The target is a VRR-NUC domain-containing protein: MERERDIEKYLKAQVEEMGGLFMKFVSPGNDGVPDRIAIMPGGHVWFVELKTSKGRTTAIQEWQIEQLKKRDVPAIVVKGMIGARVFIETLRDEQDGLL

The starting nanobody, numbered sequentially along its chain, is: QVQLVESGGGLVQAGGSLRLSCAASGFTLIILLTGWYRQAPGKQRELVAAIFRGGSTHYADFVKGRFTISRGNAKNTVYLQMNSLSVEDTAVYYCATKTISPTTRDFTQYWGQGTQVTVSS

Predicted structure:
């Protein structure tokens, strides 16, 4: 069974291998904020809402993601292991100057 | 305008083969993943196979080596070779891409219209 903990472990390992940090993000009083943050070399920051393949974002989570995007801060929903692999390839493209 | 067009579906006898094609056009975005999904009547849409920008692949467990996803030389066409088909493979097959805008860093998923695959016993 796909578990969020396993997806997070994969993401953390891959982010750290690239020299980044992958951390939980908590903002008390601000429902629906993305629950993870990826901080990459070169000062590139991504907020990440992590879900299993069957998970769904709530309206408040979508609102919070949109607020970050409106301020030019990358924010993404990572859904399942497939989504995680896509995100890691995105980070590699950014580190290589392709993004 | 972004478009995904599937082709290659049809009627085939059990044990037979089909090759599905997904042609992408109008993309100014970076394509990170192209996948084939299927939906049988009354069932949820499910992933069949995916090919990542870097060329690695993923297959659902039910594929069991029968299907192969690949990318064409021009990189804007993705194929699903389906062998050893059974009646349980009958479904509408959809092509989908996950993309990213290099300027806004927004992720977007696009879907094709679907192509029917019918396997008769």
């Amino acid at each position: 069974m796909e578990r969020e903990r396993d997806i997070e472990k994969y993401l953390k390992a891959q982010v750290e291998e690239m020299g980044g940090l992958f951390m939980k993000f908590v903002s008390p009083g601000n429902d629906g904020v993305p629950d993870r943050i990826a901080i990459m070399p070169g000062g590139h920051v991504w907020f990440v809402e992590l879900k299993t393949s069957k998970g769904r974002t709530t309206a408040i989570q979508e609102w919070q993601i949109e607020q970050l995007k409106k301020r030019d801060v990358p924010a993404i929903v990572v859904k399942g292991m497939i989504g995680a692999r896509v995100f890691i390839e995105t980070l590699r493209d950014e580190q290589d100057g392709l993004l | 305008q972004v478009q995904l067009v599937e082709s290659g579906g049809g009627l085939v006898q059990a044990g037979g083969s089909l090759r599905l094609s997904c042609a992408a056009s109008g993309f100014t975005l970076i394509i990170l993943l192209t996948g084939w999904y299927r939906q049988a009547p009354g069932k949820q849409r499910e992933l069949v196979a995916a090919i990542f920008r870097g060329g690695s692949t993923h297959y659902a467990d039910f594929v069991k080596g029968r299907f192969t996803i690949s990318r064409g030389n021009a990189k804007n066409t993705v194929y699903l070779q389906m062998n050893s088909l059974s009646v349980e493979d009958t479904a509408v097959y959809y092509c989908a891409t996950k993309t990213i805008s290099p300027t806004t860093r927004d992720f977007t998923q696009y879907w094709g219209q679907g192509t029917q695959v019918t396997v008769s016993s």

All structures and outcomes described here are computed predictions, and none has been tested experimentally.

The first step, p.Thr57Lys in CDR2, is expected to leave affinity essentially unchanged. Threonine and lysine alike only graze the target's Arg85, so the added length and charge apparently matter little. The starting design remains the current lead.

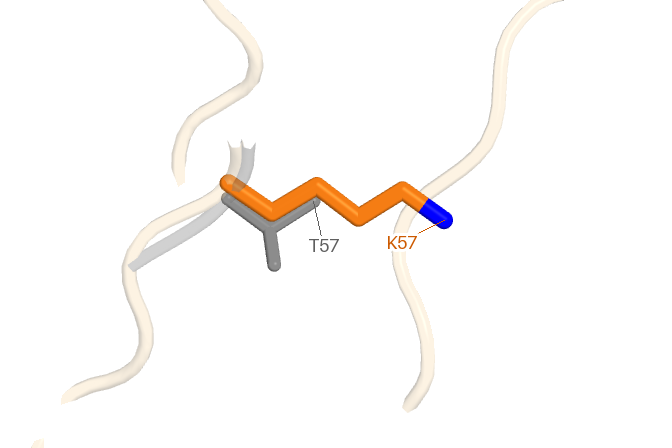
The p.Thr57Lys site, with the old side chain gray and the new one orange; target residues, blue in close-ups, are too distant to appear here. Each close-up shows one of several predicted models, with close polar atoms joined by dashes; only those that persist from model to model count as bonds in the text.

Together, p.Leu32Tyr in CDR1 and p.Gln109Glu in CDR3 are expected to enhance affinity. Leucine rests on the target's Val86, whereas tyrosine also reaches along that helix to Glu89, Thr90 and Asp93, hydrogen-bonding to the last. Position 109 makes no lasting target contact in either form, so tyrosine is the likelier cause, though it is not tested alone. The binder's Phe52, Ile100 and Phe107 lose contact with target Glu89, Leu99 and Thr90, respectively. Both replacements enter the current lead.

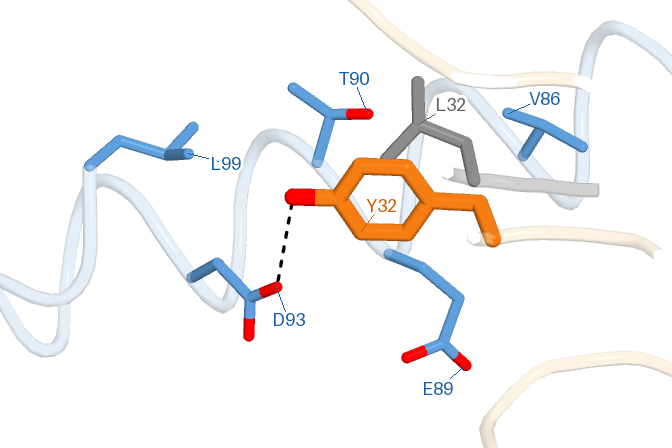
The p.Leu32Tyr replacement beside target Val86, Glu89, Thr90 and Asp93.

In CDR3, p.Phe107His is expected to reduce affinity. In the current lead, phenylalanine spans the target's strand residues Ile76 and Val78 and its helical Val86. Histidine retains only Ile76, and its smaller, more polar ring probably suits this hydrophobic patch less well. Phenylalanine stays.

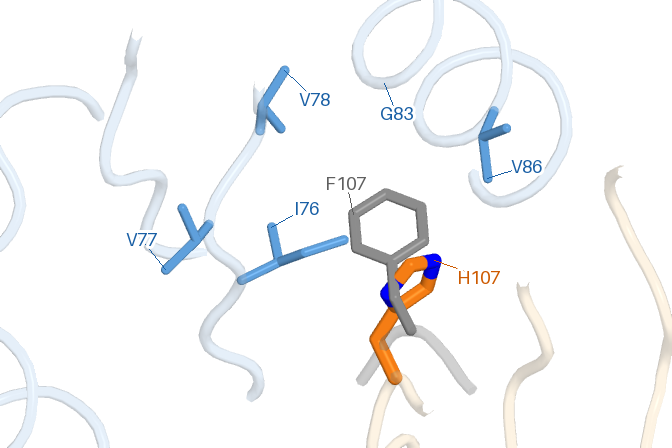
The p.Phe107His replacement with target Ile76, Val78 and Val86.

The next step combines p.Thr104Val with p.Phe107Met and is expected to reduce affinity. Valine gives up threonine's marginal contact with target Lys69. Methionine holds target Ile76 and Val86 but misses Val78, perhaps because a flexible chain fills the space less well than a flat ring. Although binder Pro102 gains contact with target Leu99, neither replacement is kept.

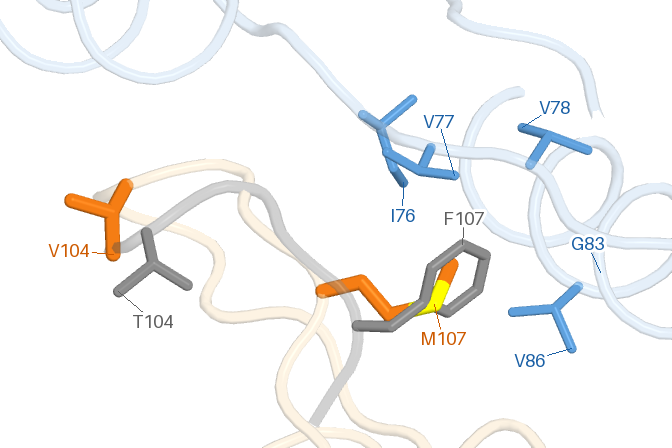
The p.Phe107Met and p.Thr104Val replacements, shown with target Ile76, Val78 and Val86.

On its own, p.Phe107Leu is expected to reduce affinity and is set aside. Leucine stays against target Val86 but loses Ile76 and Val78 on the strand. Hydrophobicity alone therefore seems insufficient without the reach and shape of the phenyl ring.

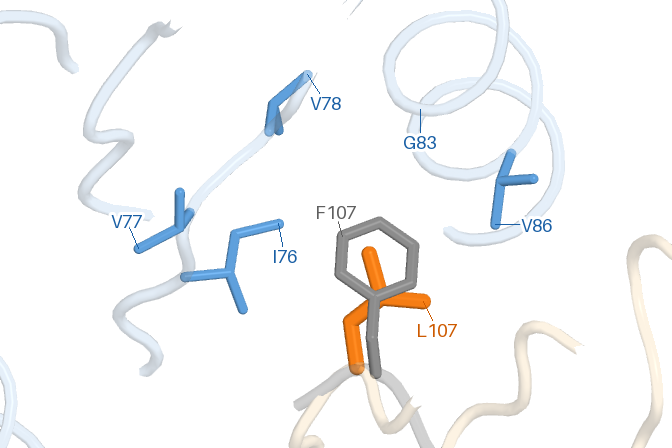
The p.Phe107Leu replacement with target Ile76, Val78 and Val86.

A large reduction in affinity is expected from p.Arg105Glu with p.Phe107Tyr. In the current lead, Arg105 lies against target Trp46 and forms a salt bridge with Glu94. The variant cannot be placed reliably, so its contacts are unknown. Glutamate might repel Glu94, and tyrosine might push a hydroxyl into the hydrophobic patch. Both are dropped.

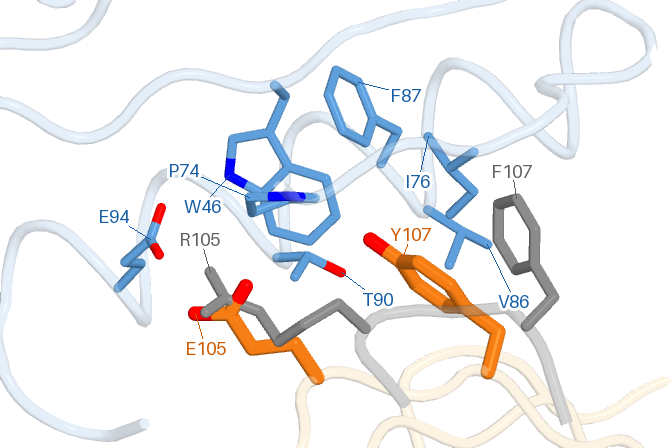
The p.Arg105Glu and p.Phe107Tyr variant laid onto the earlier pose, with target Trp46, Ile76, Val86 and Glu94.

Introducing p.Tyr32Trp and p.Thr104Trp is expected to reduce affinity sharply, and the current lead stands. No dependable binding arrangement emerges. Tryptophan lacks the hydroxyl that suits binder Tyr32 to bonding with target Asp93, and it adds considerable bulk where Thr104 only skims target Lys69. Either change could be responsible.

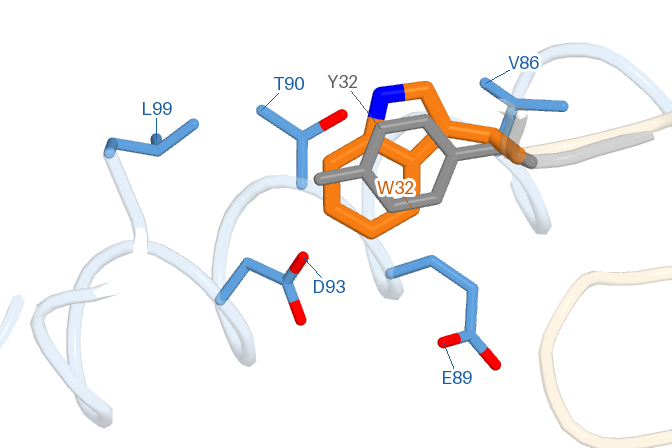
The p.Tyr32Trp replacement with target Val86, Glu89, Thr90 and Asp93.

The pair p.Thr57Gln and p.Arg105Phe is expected to reduce affinity and is not retained. Position 57 still just brushes target Arg85. Phenylalanine at 105 keeps target Trp46 and adds Pro74 but cannot form the salt bridge to Glu94, suggesting that extra nonpolar contact does not make up for arginine's charge.

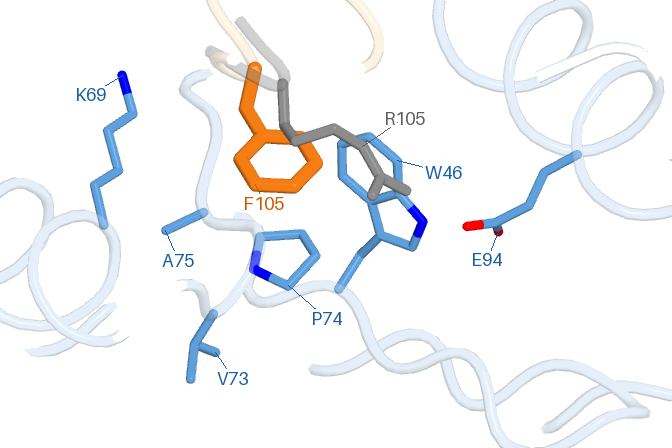
The p.Arg105Phe replacement with target Trp46, Pro74 and Glu94.

In CDR2, p.Phe52Lys with p.Ser56Trp is expected to reduce affinity greatly. Binder Phe52 lies across Ile82, Arg85 and Val86 of the target helix, while binder Ser56 hydrogen-bonds to Arg85. The variant's position is uncertain, but lysine would bring positive charge near that arginine, and tryptophan could crowd the serine site. Neither is kept.

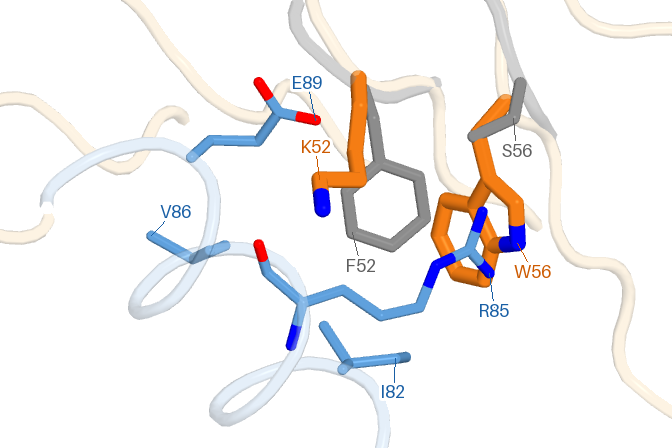
The p.Phe52Lys and p.Ser56Trp variant laid onto the earlier pose, with target Ile82, Arg85, Val86 and Glu89.

Combining p.Phe52Arg with p.His58Phe is also expected to reduce affinity greatly, leaving the current lead unchanged. Both original rings touch target Ile82, and the variant yields no trustworthy complex for comparison. A cation at 52 may again be ill suited to a largely nonpolar surface beside target Arg85, although its effect cannot be separated from that at 58.

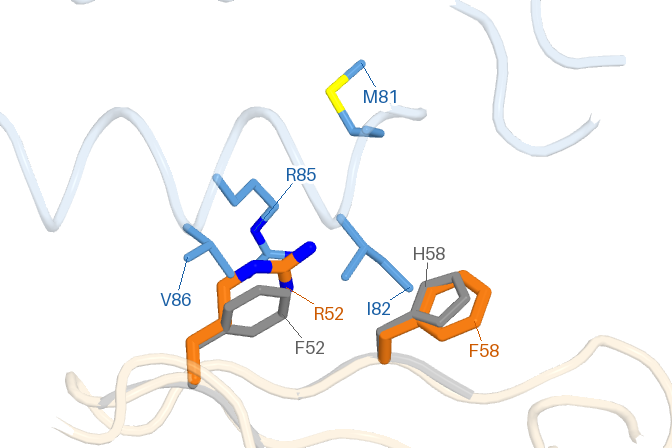
The p.Phe52Arg and p.His58Phe variant laid onto the earlier pose, with target Met81, Ile82, Arg85 and Val86.

The single replacement p.Phe107Asn is expected to reduce affinity and is discarded. Like histidine, asparagine keeps target Ile76 while losing Val78 and Val86. A short polar amide appears unable to connect the strand and helix as phenylalanine does.

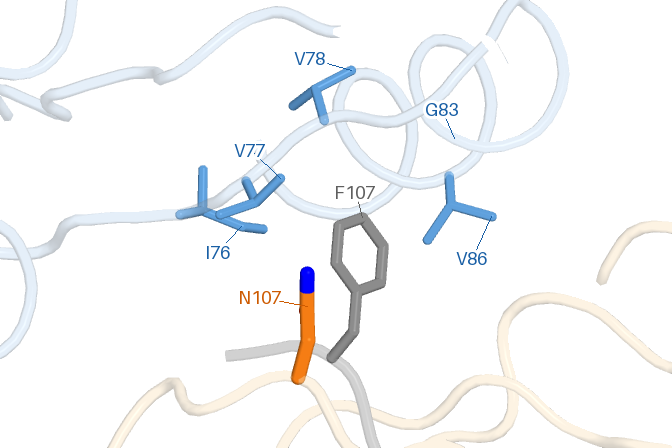
The p.Phe107Asn replacement with target Ile76, Val78 and Val86.

With p.Phe52Tyr and p.Ile100His, a steep reduction in affinity is expected. In the current lead, Phe52 sits on the target helix and Ile100 meets target Thr90. Both replacements add polarity, which may be costly to bury, but without a reliable placement the contacts cannot explain the result. The pair is not carried forward.

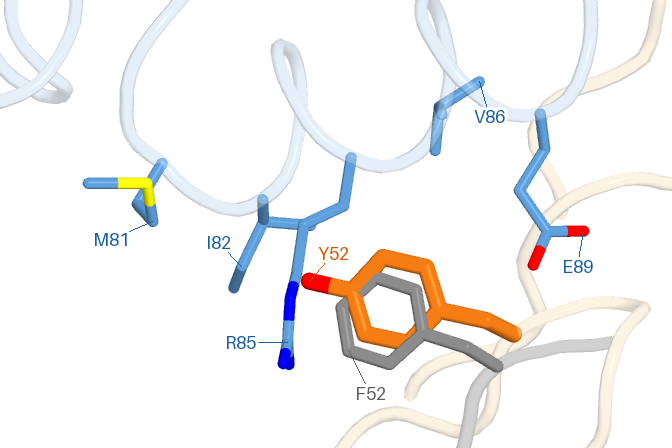
The p.Phe52Tyr replacement with target Ile82, Arg85, Val86 and Glu89.

The step pairing p.Ser56Asn with p.Asp106Arg is expected to reduce affinity severely and is rejected. Binder Asp106 forms a salt bridge with target Lys69, so arginine would set like charges together. Asparagine might also disturb serine's hydrogen bond to target Arg85. Both ideas are inferences, since the variant's binding geometry is unresolved.

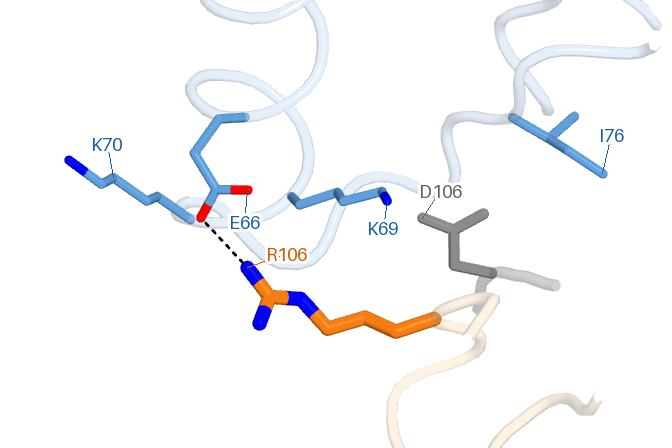
The p.Asp106Arg replacement with target Glu66, Lys69, Lys70 and Ile76.

Reduced affinity is expected from p.Arg53Lys with p.Phe107Val, so the current lead holds. Lysine preserves arginine's salt bridge to target Asp93, whereas valine touches target Ile76 but falls short of Val78 and Val86. The smaller side chain at 107 is the more plausible cause, in line with the single replacements there.

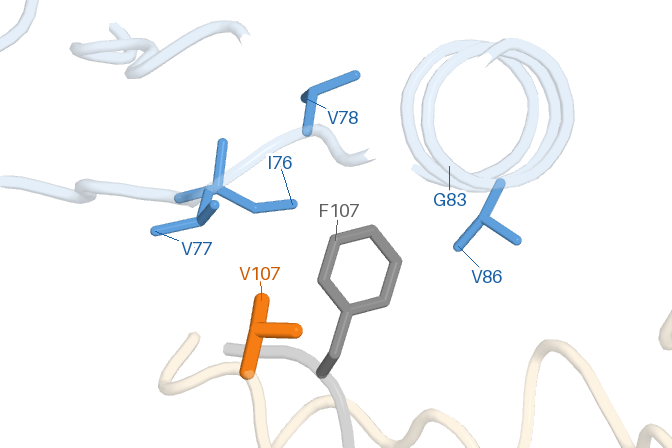
The p.Phe107Val replacement with target Ile76, Val78 and Val86.

In CDR2, p.His58Tyr is expected to enhance affinity and joins the current lead. Both rings rest on target Ile82, though the larger tyrosine may cover it better. Binder Ile100 also gains contact with target Ile76 and Phe87, so part of the benefit may come from a change in how CDR3 sits.

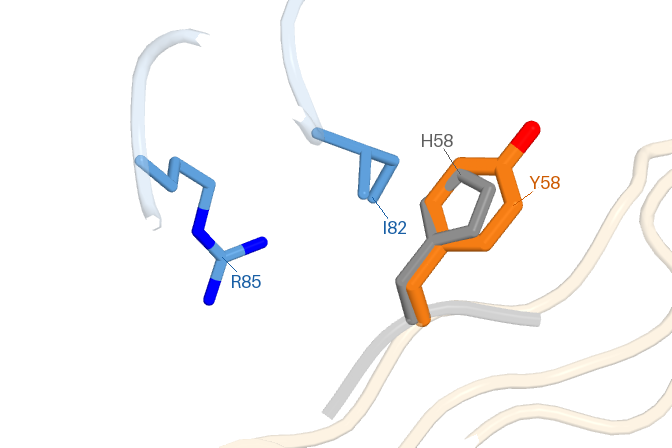
The p.His58Tyr replacement with target Ile82 and Arg85.

Adding p.Leu33Phe in CDR1 and p.Ser101Asp in CDR3 is expected to enhance affinity, and both are carried forward. Leucine touches target Ile82 and Val86, phenylalanine only Ile82, and position 101 has no persistent partner before or after. Binder Lys98 comes against Ile82 as binder Leu47 and Tyr58 leave it. Repacking around this isoleucine may help, but the contacts neither clearly explain the gain nor assign it to one replacement.

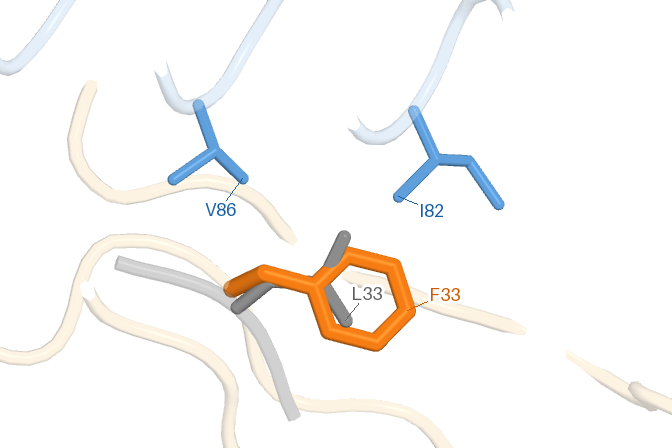
The p.Leu33Phe replacement with target Ile82 and Val86.

Within CDR3, p.Ile100Met and p.Asp106Pro are expected to reduce affinity sharply. Isoleucine contacts target Ile76, Val86, Phe87 and Thr90, while methionine keeps only Thr90 and adds Leu99. Proline loses the salt bridge to target Lys69, scarcely reaching it, and may constrain the loop. Binder Phe107 also leaves target Val78 and Gly83, and binder Lys98 leaves Ile82. New helix contacts from binder Phe33, Leu47 and Phe52 apparently do not compensate, and the pair is dropped.

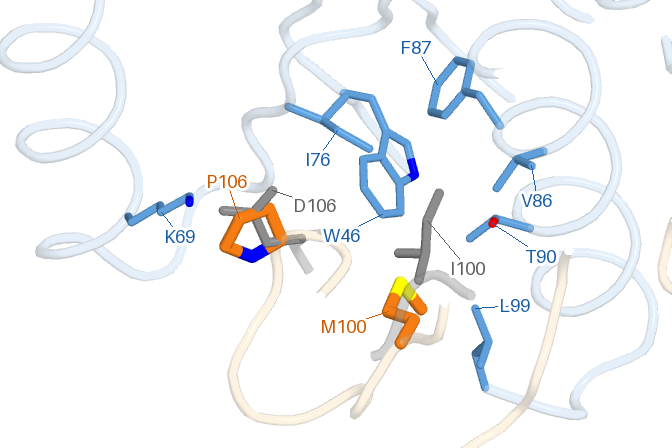
The p.Ile100Met and p.Asp106Pro replacements with target Lys69, Ile76, Val86, Phe87, Thr90 and Leu99.

Alone, p.Asp106Ile is expected to reduce affinity greatly and is not adopted. Isoleucine lies against target Lys69 but cannot pair with its charge. Binder Ile100 trades target Ile76 and Val86 for Leu99, and binder Lys98 loses Ile82, although binder Phe33 and Phe52 gain Val86. This step isolates the aspartate, whose salt bridge probably also helps position CDR3.

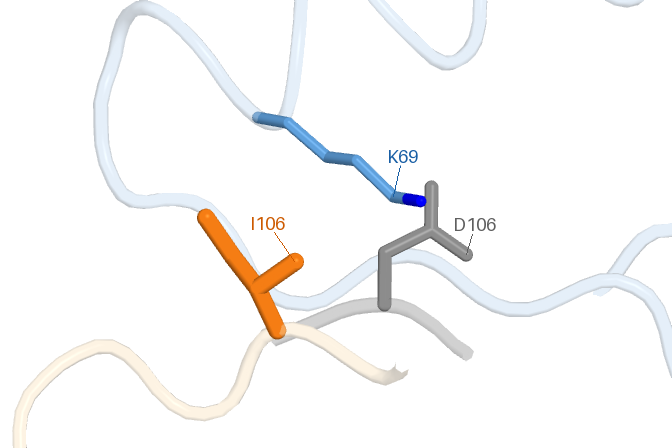
The p.Asp106Ile replacement beside target Lys69, with the old binder laid onto the new pose.

The best design overall carries p.Leu32Tyr, p.Leu33Phe, p.His58Tyr, p.Ser101Asp and p.Gln109Glu, which together are expected to enhance affinity greatly over the start. Its sequence is: QVQLVESGGGLVQAGGSLRLSCAASGFTLIIYFTGWYRQAPGKQRELVAAIFRGGSTYYADFVKGRFTISRGNAKNTVYLQMNSLSVEDTAVYYCATKTIDPTTRDFTEYWGQGTQVTVSS

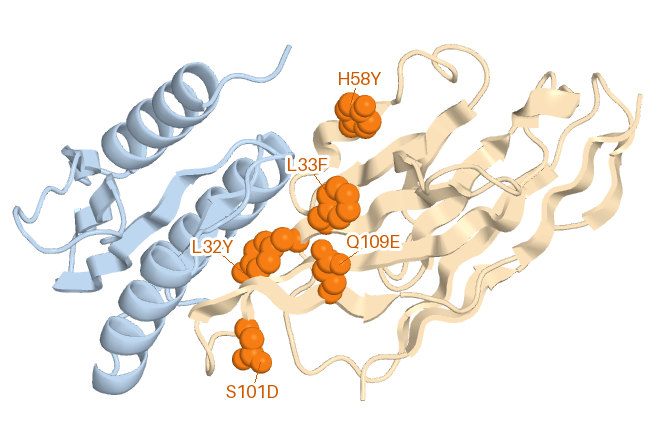
The whole final complex, with the target pale blue, the binder pale orange and side chains that differ from the start as orange spheres.

Against this target, the predictions favor hydrophobic coverage of the strand at Ile76 and Val78 and of the adjacent helix from Ile82 to Thr90. Binder Phe107 and Ile100 span both elements, while Phe33, Phe52 and Lys98 gather around target Ile82. At binder position 32, the favored tyrosine combines a ring lying along the helix with a hydrogen bond to target Asp93. Tyrosine is also preferred to histidine at 58, although its direct contact does not persist.

Around this core, the predictions favor complementary polar groups on the binder: an acid at 106 for target Lys69, a base at 53 for Asp93, and a small hydrogen-bonding residue at 56 for Arg85. Arginine remains at 105, against target Trp46 and Pro74. The clearest changes to avoid are smaller or more polar side chains at 107 and loss of the acid at 106. Positive charge at 52, tryptophan at 32 and replacement of binder Ile100 or Arg105 also look unfavorable, though that evidence comes only from paired replacements.